Q: The target is a DUF4397 domain-containing protein from Chitinophagaceae, possibly a single domain of it: MRALVLGDDLTAPAAGKAHIRFLHLSPDAPNVDIELARTGASSINLTNIPYVGPTPAANLNVFTPVDAGDYTVNVRAAGTSPVVLTAPLTFTAGKIYTIYARGLLANGVGTADGLGASVILHN
The starting binder is a nanobody, numbered sequentially along its chain: EVQLVESGGGLVQPGGSLRLSCAASGFTVSDYLVAWFRQAPGKEREGVSGIQEGLRITYYADSVKGRFTISSDNAKNTVYLQMNSLRPEDTAVYYCARGPDGTPPPLEEEYMGYWGKGTLVTVSS

The two are predicted to dock like this:
């Protein structure tokens, strides 16, 4: 087993914004498409995100500013239409988050040891 | 010199499709947010869709989600907007714009630094 160590850019978000980063840490799941949807606003989509691997690509360790608010997070196998995992997620202004897919797809979706999503608040 | 040249606009019937192209020069499209905005007669210019391919991020306005698809072709340094299931309310001048270097800003007009001249899309019988 090998620890994944990432540098965190904790630059304060601009007024009304939060910062988010998504990491794919489910080793047996395919690449994923992630949709962050909010009614009445633009959706933010992360496409074809691979499992992080032993040496994470620099572009996968970048925080992205988003409007604060209540979102629905939808996860799909990359390039497909069916949603395989969905969850509500609230981003509070001024806060910095990492969202990660974790667990084993072989253990089911949404189970304790299966494919799911978790959130780290950095500040 | 940064340039953005839109093409592909035209007249199309409701339910039809168009593909807009934004040919970029003076920068690499995958390194920046490249976005489509539109301005209908009598309305403010609004964000439609954006892509920063190098960070694997796309944006879609709620009104176009499921109907429009943004993509890029890095070999041609070009961003595309595939518009399907067009409606009369999609009638507008469509502009290509580029955001600043680095982390993409919100899909809002005031964060764009460079603009094309626009291409007219008319959806009418």
């Amino acid at each position: 087993m090998r620890a994944l160590v990432l540098g965190d850019d904790l630059t304060a978000p601009a007024a009304g914004k939060a910062h988010i980063r998504f990491l794919h840490l489910s080793p047996d799941a395919p690449n994923v498409d992630i949709e962050l949807a909010r009614t009445g606003a633009s959706s933010i989509n992360l496409t074809n995100i691979p499992y992080v691997g032993p040496t994470p690509a620099a572009n996968l360790n970048v925080f992205t500013p988003v409007d604060a608010g209540d979102y629905t997070v939808n996860v799909r196998a990359a390039g497909t239409s069916p949603v395989v995992l969905t969850a509500p997620l609230t981003f509070t202004a001024g806060k910095i988050y990492t969202i990660y897919a974790r667990g084993l797809l072989a253990n089911g979706v949404g189970t304790a040891d299966g494919l799911g999503a978790s959130v780290i608040l950095h500040n | 010199e940064v340039q953005l040249v839109e093409s592909g606009g035209g007249l199309v019937q409701p339910g039809g499709s168009l593909r807009l192209s934004c040919a970029a020069s003076g920068f690499t499209v995958s390194d920046y947010l490249v976005a489509w905005f539109r301005q209908a007669p009598g309305k403010e210019r609004e964000g439609v869709s954006g892509i920063q391919e190098g960070l694997r991020i796309t944006y879609y306005a709620d009104s176009v989600k499921g109907r429009f698809t943004i993509s890029s072709d890095n070999a041609k340094n070009t961003v595309y907007l595939q518009m399907n299931s067009l409606r009369p309310e999609d009638t507008a001048v469509y502009y290509c714009a580029r955001g600043p270097d680095g982390t993409p800003p919100p899909l809002e007009e005031e964060y764009m630094g460079y603009w094309g001249k626009g291409t007219l899309v008319t959806v009418s019988s």
Where do they meet?

A: All structures and binding outcomes here are computed, not measured in an assay. The binder's CDR2 and adjoining framework run alongside a target strand, forming backbone hydrogen bonds with its Ser43, Asn45 and Thr47. Binder Lys65 makes a salt bridge with target Glu35, and CDR3 lies near target Lys17, Pro65 and Asp67. Each step modifies the best design so far, called the reference.

Q: What does Glu108Leu do in CDR3?

A: Predicted binding is greatly reduced. Glu108 sits near the like-charged target Asp67, so removing its charge might seem helpful, yet the leucine variant has no reliable docked structure. The starting contacts do not explain this, and Glu108 stays.

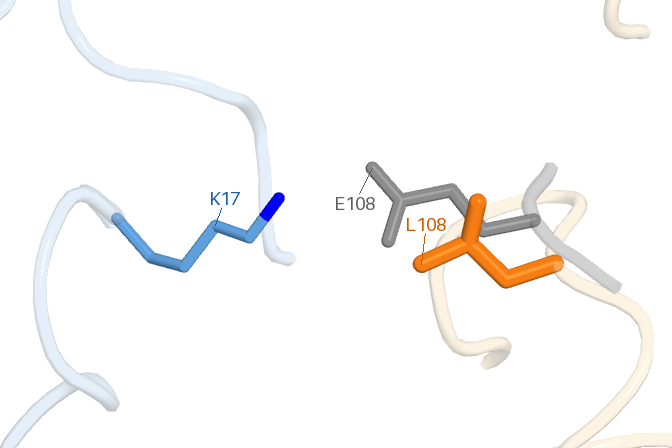
Glu108Leu near target Lys17, with the old side chain gray, the new one orange and target residues blue. Dashes in these pictures mark polar contacts in a single prediction; the text follows the consensus of the predictions, so the two can differ.

Q: And Leu55Lys, in CDR2?

A: Predicted binding is essentially unchanged. Leucine rests against target Asn59, whereas lysine leans on target Val62, perhaps an even trade. The reference keeps leucine.

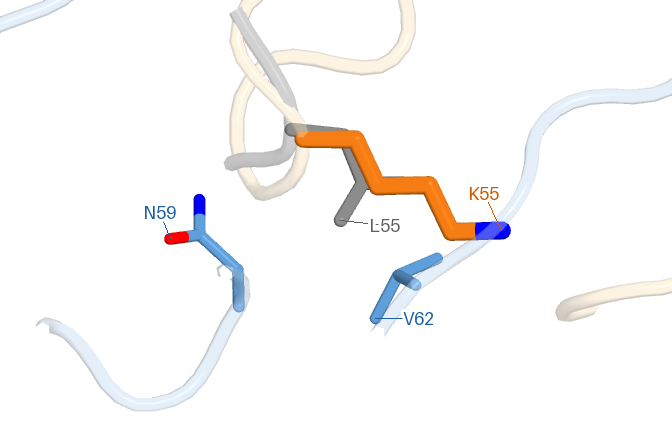
Leu55Lys with target Asn59 and Val62.

Q: What about Thr103Arg in CDR3?

A: It is predicted to improve binding. Threonine simply touches target Pro65. The longer, positively charged arginine keeps that contact, adds a salt bridge with target Asp9 and donates a hydrogen bond to the backbone of target Phe63. Its reach to these polar partners probably helps, and this design becomes the reference.

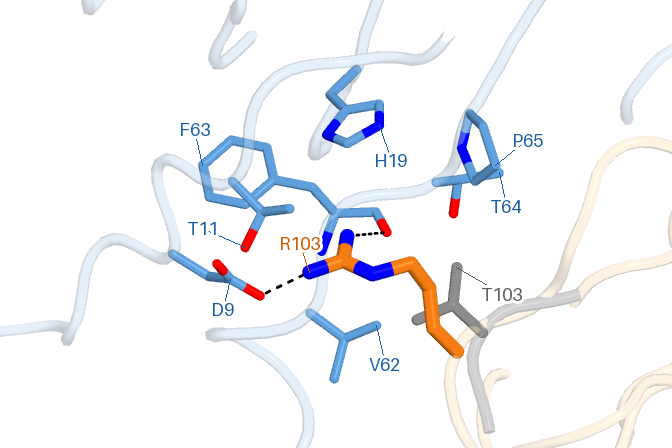
Thr103Arg with target residues including Asp9, Phe63 and Pro65.

Q: How does Tyr111Asn fare, also in CDR3?

A: Predicted binding stays about the same. Tyrosine only grazes target Ala14 and Lys17, and asparagine has no lasting contact, so there seems little to lose. Binder Arg103 gains a hydrogen bond to target His19 without evident benefit. Tyr111 remains.

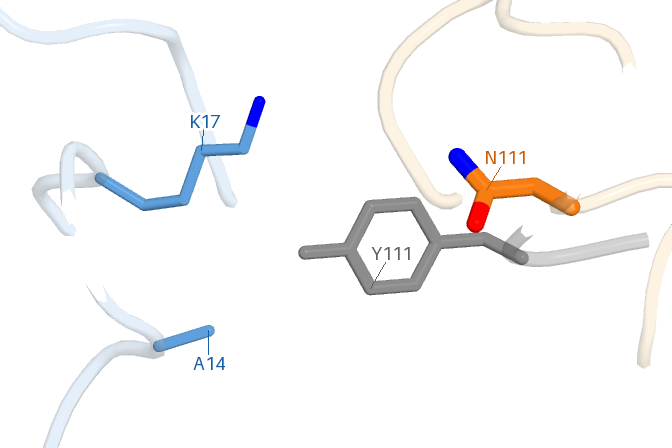
Tyr111Asn with target Ala14 and Lys17.

Q: And Pro105Ala, in the same loop?

A: This variant is predicted to bind better and becomes the reference. Both residues merely brush target Pro65, but binder Pro104 now meets target Val62, while binder Arg103 loses its bonds to target Asp9 and Phe63. Removing a rigid proline may let the loop settle differently. The Asp9 salt bridge appears dispensable.

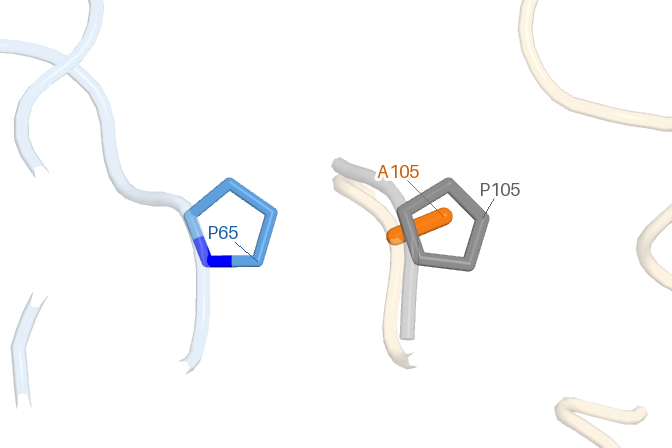
Pro105Ala beside target Pro65.

Q: What happens with Arg56Thr in CDR2?

A: It is predicted to impair binding severely, so arginine stays. Threonine preserves the backbone pairing with target Thr47 but loses arginine's hydrogen bond to the target Asn48 backbone and its packing against target Ile49. Binder Gly54 also lets go of target Asn59. A short side chain apparently cannot span this site.

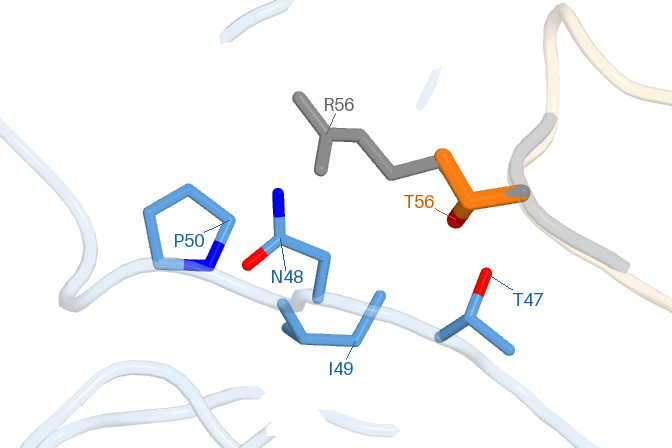
Arg56Thr with target Thr47, Asn48, Ile49 and Pro50.

Q: What about Leu55Asn, Thr58Ser and Pro106Leu together?

A: Predicted binding is about unchanged, and the reference stands. Asn55 loosens leucine's contact with target Asn59 and Val62. Ser58 keeps threonine's backbone bonds to target Asn45. In CDR3, Leu106 extends proline's contact with target Pro65 to Lys17 and Val66, and binder Ile57 gains target Ile44. Gains and losses may cancel.

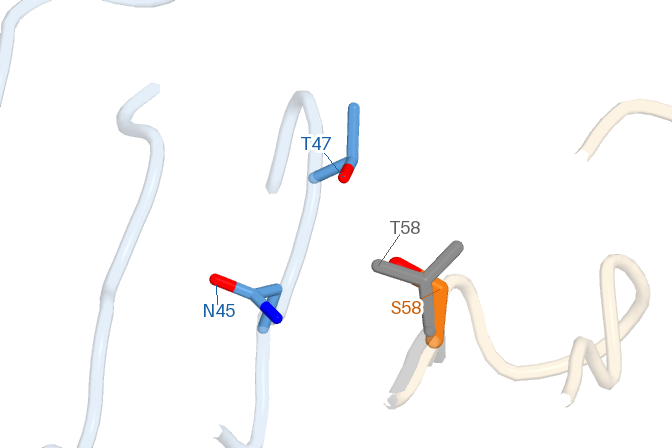
Thr58Ser with target Asn45 and Thr47.

Q: And Arg56Tyr, Tyr59Asp and Tyr111Trp?

A: The combination is predicted to bind far worse and is dropped. No dependable complex emerges. It removes Arg56, which bonds to target Asn48, puts a charge where Tyr59 covers the hydrophobic target Ile44, and enlarges the peripheral residue 111. Their separate effects are unknown.

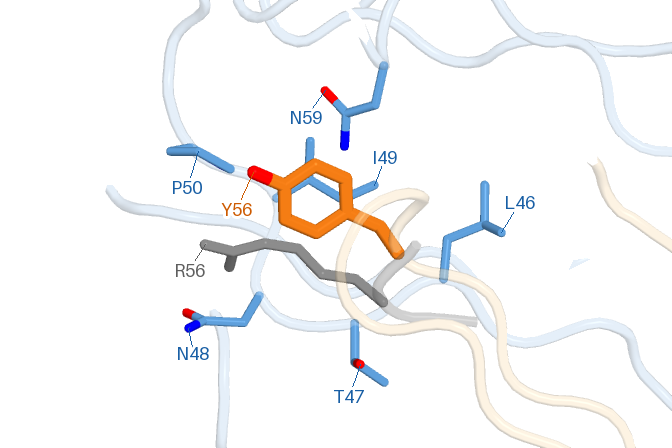
Arg56Tyr with target residues including Thr47, Asn48 and Ile49.

Q: What does Ile57Val do in CDR2?

A: Predicted binding is reduced, so isoleucine stays. Both side chains contact target Leu46. Valine is one carbon smaller and may fill this hydrophobic spot less well, though the contacts themselves show no difference.

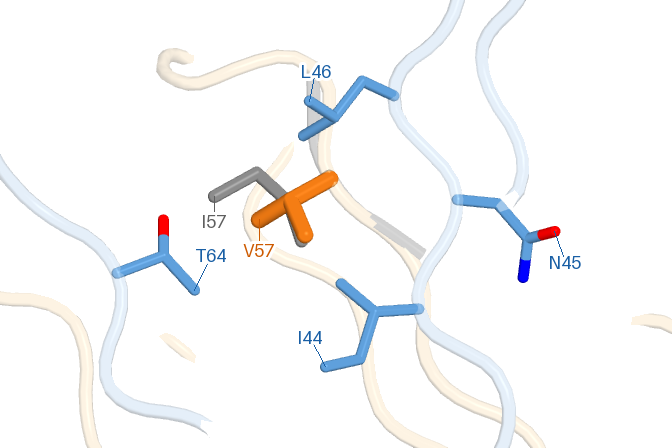
Ile57Val with target Ile44, Asn45, Leu46 and Thr64.

Q: How about Leu55Pro, Ile57Lys and Thr58Val?

A: They are predicted to impair binding greatly, and none is kept. The binder's placement becomes uncertain. Proline constrains the backbone where leucine meets target Asn59 and Val62, lysine brings charge toward target Leu46, and valine alters the residue paired with target Asn45. Any of these could contribute.

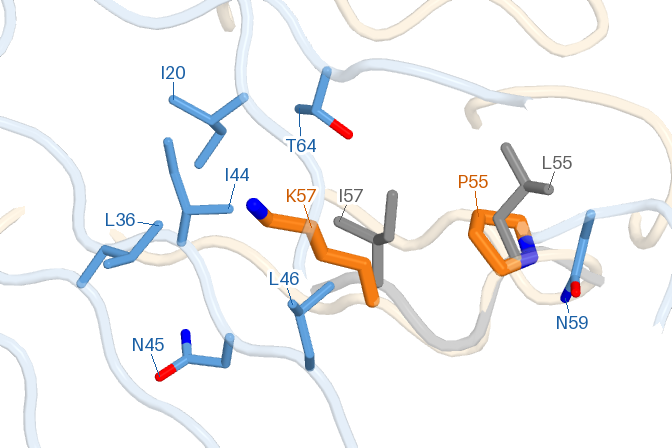
Leu55Pro and Ile57Lys laid onto the earlier design's pose, with target residues including Leu46 and Asn59.

Q: And Arg56Leu, Thr58Ala and Pro106Tyr?

A: Predicted binding is sharply reduced, and the reference holds. Backbone pairing with target Thr47 and Asn45 survives. Tyr106 trades target Pro65 for Ile44, Val66 and a hydrogen bond to Asp67. Leu56 still touches target Ile49 but cannot hydrogen-bond to Asn48, and binder Leu55 loses target Val62. Losing arginine is a plausible cause, though this step does not isolate it.

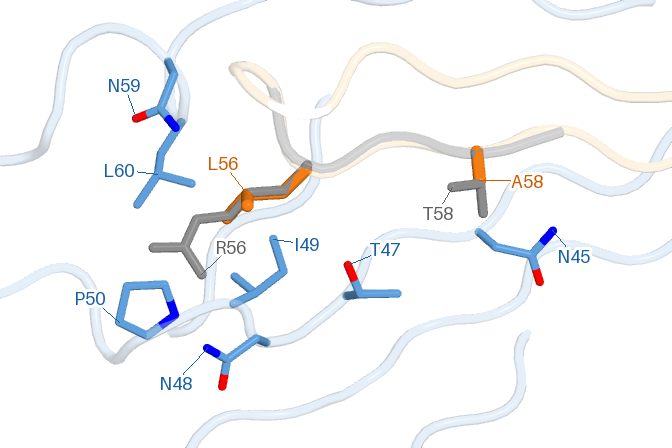
Arg56Leu and Thr58Ala with target residues including Asn45, Thr47, Asn48 and Ile49.

Q: What about Tyr59Leu, in CDR2?

A: Predicted binding hardly moves. Leucine covers target Ile44 as tyrosine does, suggesting that an aromatic ring is not required, although binder Leu55 slips off target Val62. The reference retains Tyr59.

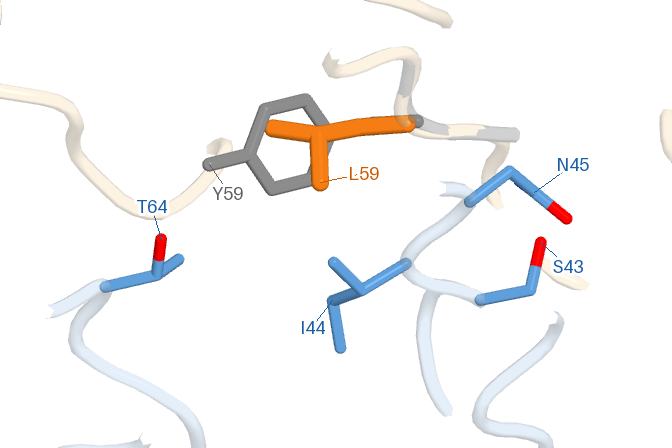
Tyr59Leu with target Ser43, Ile44, Asn45 and Thr64.

Q: And Pro104Glu in CDR3?

A: This variant is predicted to bind much worse, so proline stays. Pro104 nestles against target Val62, Thr64 and Pro65. Glutamate only skims Pro65, and binder Pro106 loses its own contact there. This largely nonpolar patch probably suits a compact ring better than a flexible, charged chain.

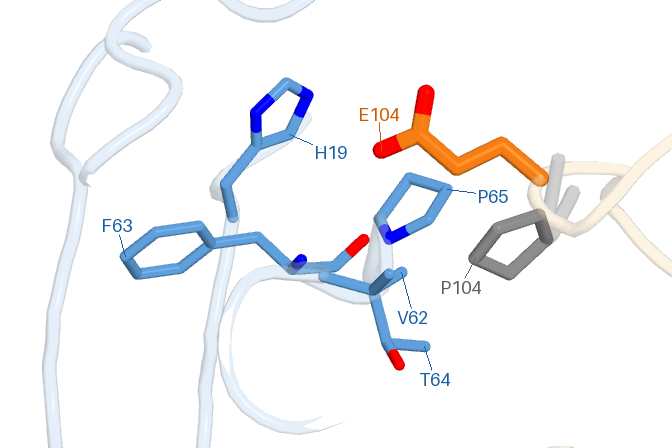
Pro104Glu with target residues including Val62, Thr64 and Pro65.

Q: What comes of Leu55Ser, Arg56Tyr and Tyr59Lys?

A: Predicted binding is greatly reduced, and all are discarded. Tyr56 lies against target Thr47, Ile49, Pro50 and Leu60 but lacks arginine's bond to Asn48. Lys59 keeps target Ile44 and bonds to Thr64, while binder Arg103 regains target Asp9. However, Ser55 largely withdraws from target Asn59 and Val62, and binder Tyr60 loses a backbone bond to target Ser43. The new contacts apparently fail to compensate.

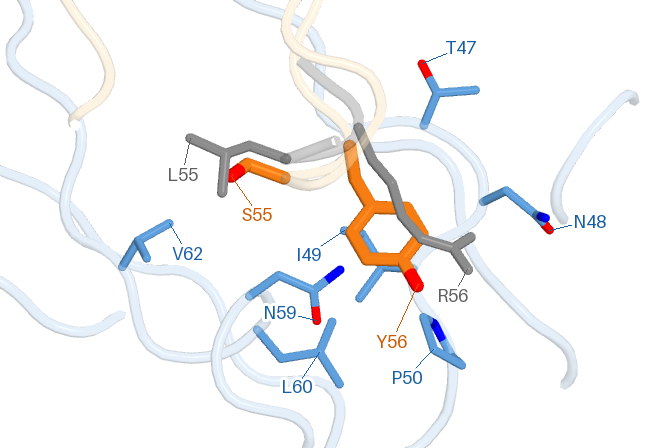
Arg56Tyr and Leu55Ser with target residues including Ile49, Pro50, Asn59 and Val62.

Q: And Leu55Ile, Arg56Leu and Tyr59Glu?

A: Together they are predicted to impair binding heavily and are not kept. No trustworthy arrangement is found. Isoleucine is a mild change beside target Asn59 and Val62, so likelier causes are losing arginine's bond to target Asn48 or putting an acid beside target Ile44.

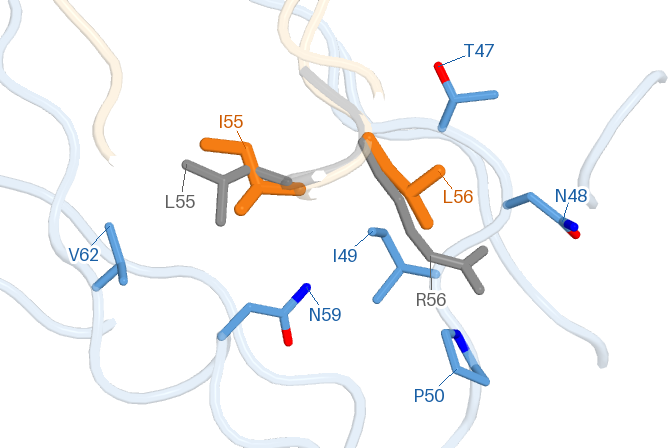
Arg56Leu and Leu55Ile laid onto the earlier design's pose, with target residues including Asn48, Ile49 and Val62.

Q: What about Leu55Tyr, Pro106Ser and Glu108Asp?

A: Predicted binding is improved, making this the reference. Tyr55 keeps leucine's contacts with target Asn59 and Val62, and binder Arg56 gains packing against target Thr47 and Leu60. Ser106 leaves target Pro65 and just brushes Asp67. The shorter Asp108 has no stable contact, giving up both glutamate's salt bridge to target Lys17 in the previous reference and its closeness to Asp67. Snugger CDR2 packing or less repulsion may help, but no single replacement can be credited.

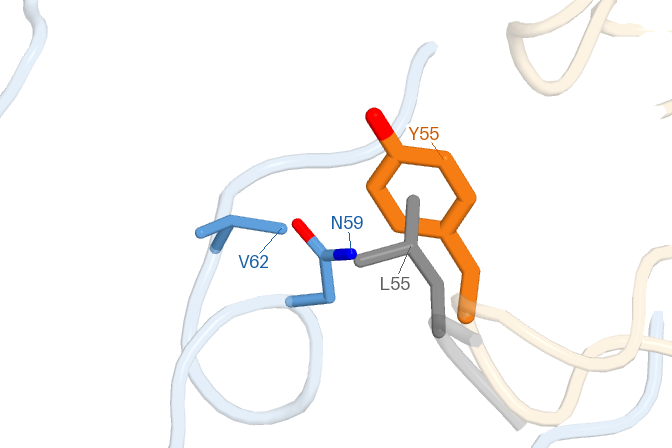
Leu55Tyr with target Asn59 and Val62.

Q: How does Arg56Val fare?

A: It is predicted to bind far worse, and arginine remains. Arg56 bonds to target Thr47 and Asn48 and lies against Leu60. Valine makes only glancing contacts, losing even the backbone pairing, while binder Asp62 gains a touch on target Gly40. As with threonine, a short branched side chain seems inadequate.

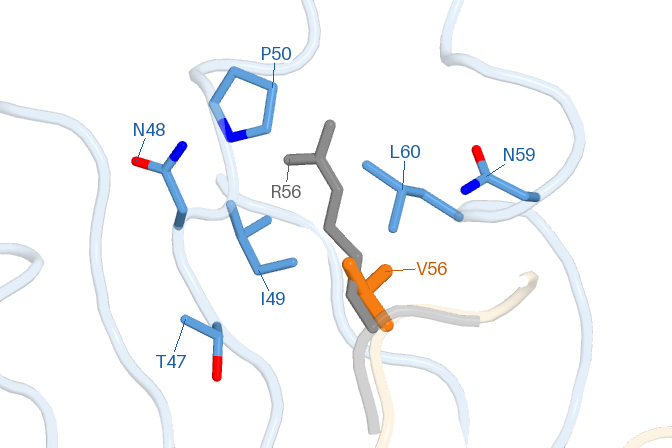
Arg56Val with target residues including Thr47, Asn48 and Leu60.

Q: And Ile57Asn, Thr58Ser and Arg103Trp?

A: Predicted binding is drastically reduced, so the reference is retained. The complex cannot be placed reliably. Asparagine puts a polar group where Ile57 meets target Leu46 and Thr64, and tryptophan displaces an arginine that here hydrogen-bonds to target Phe63 and Thr64. Ser58 preserves the target Asn45 pairing in an earlier step, making it the least likely cause.

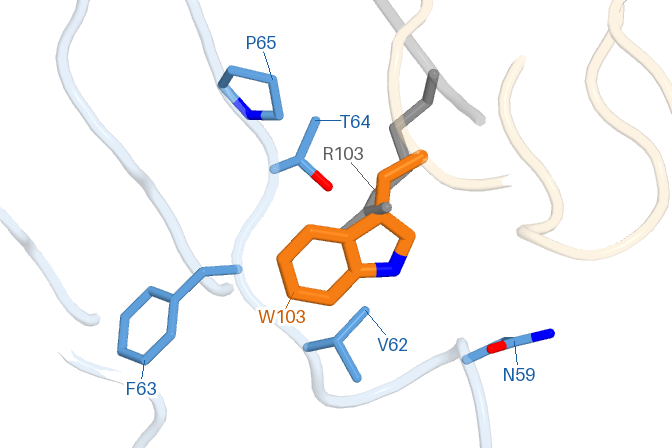
Arg103Trp laid onto the earlier design's pose, with target residues including Phe63, Thr64 and Pro65.

Q: Which design is best overall?

A: The one carrying Leu55Tyr, Thr103Arg, Pro105Ala, Pro106Ser and Glu108Asp. It is predicted to bind far better than the start, with a confidently modelled interface in which binder Ala105 now rests against target Lys17 and Val66.

Its sequence is: EVQLVESGGGLVQPGGSLRLSCAASGFTVSDYLVAWFRQAPGKEREGVSGIQEGYRITYYADSVKGRFTISSDNAKNTVYLQMNSLRPEDTAVYYCARGPDGRPASLDEEYMGYWGKGTLVTVSS

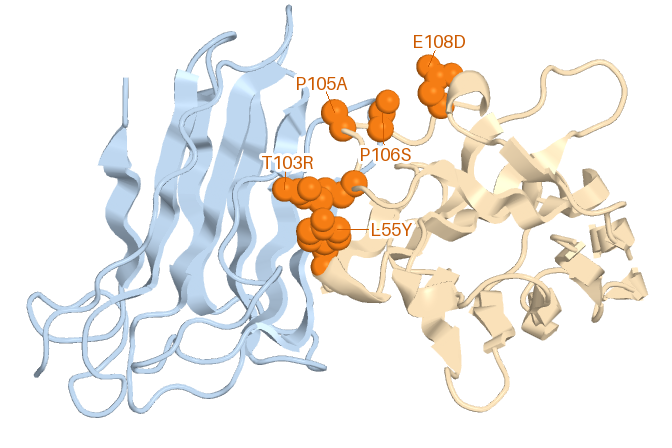
The whole final complex, target pale blue and binder pale orange, with side chains that differ from the start as orange spheres.

Q: What does this target want from a binder?

A: The predictions favor backbone pairing of binder residues 56, 58 and 60 with target Thr47, Asn45 and Ser43. Along that stretch they favor arginine at 56, reaching the target Asn48 backbone, isoleucine at 57 against target Leu46, and tyrosine or leucine at 59 over target Ile44. Binder positions 55 and 111 appear more forgiving.

In CDR3 they favor arginine at 103, within reach of target Phe63 and Thr64, proline over glutamate at 104, and alanine over proline at 105. They argue against replacing Arg56, since every variant lacking it is predicted to bind far worse, and against shortening Ile57 or putting leucine in place of the acid at 108. Charge at 57 or 59 appears only in unfavorable combinations, so that warning is less certain.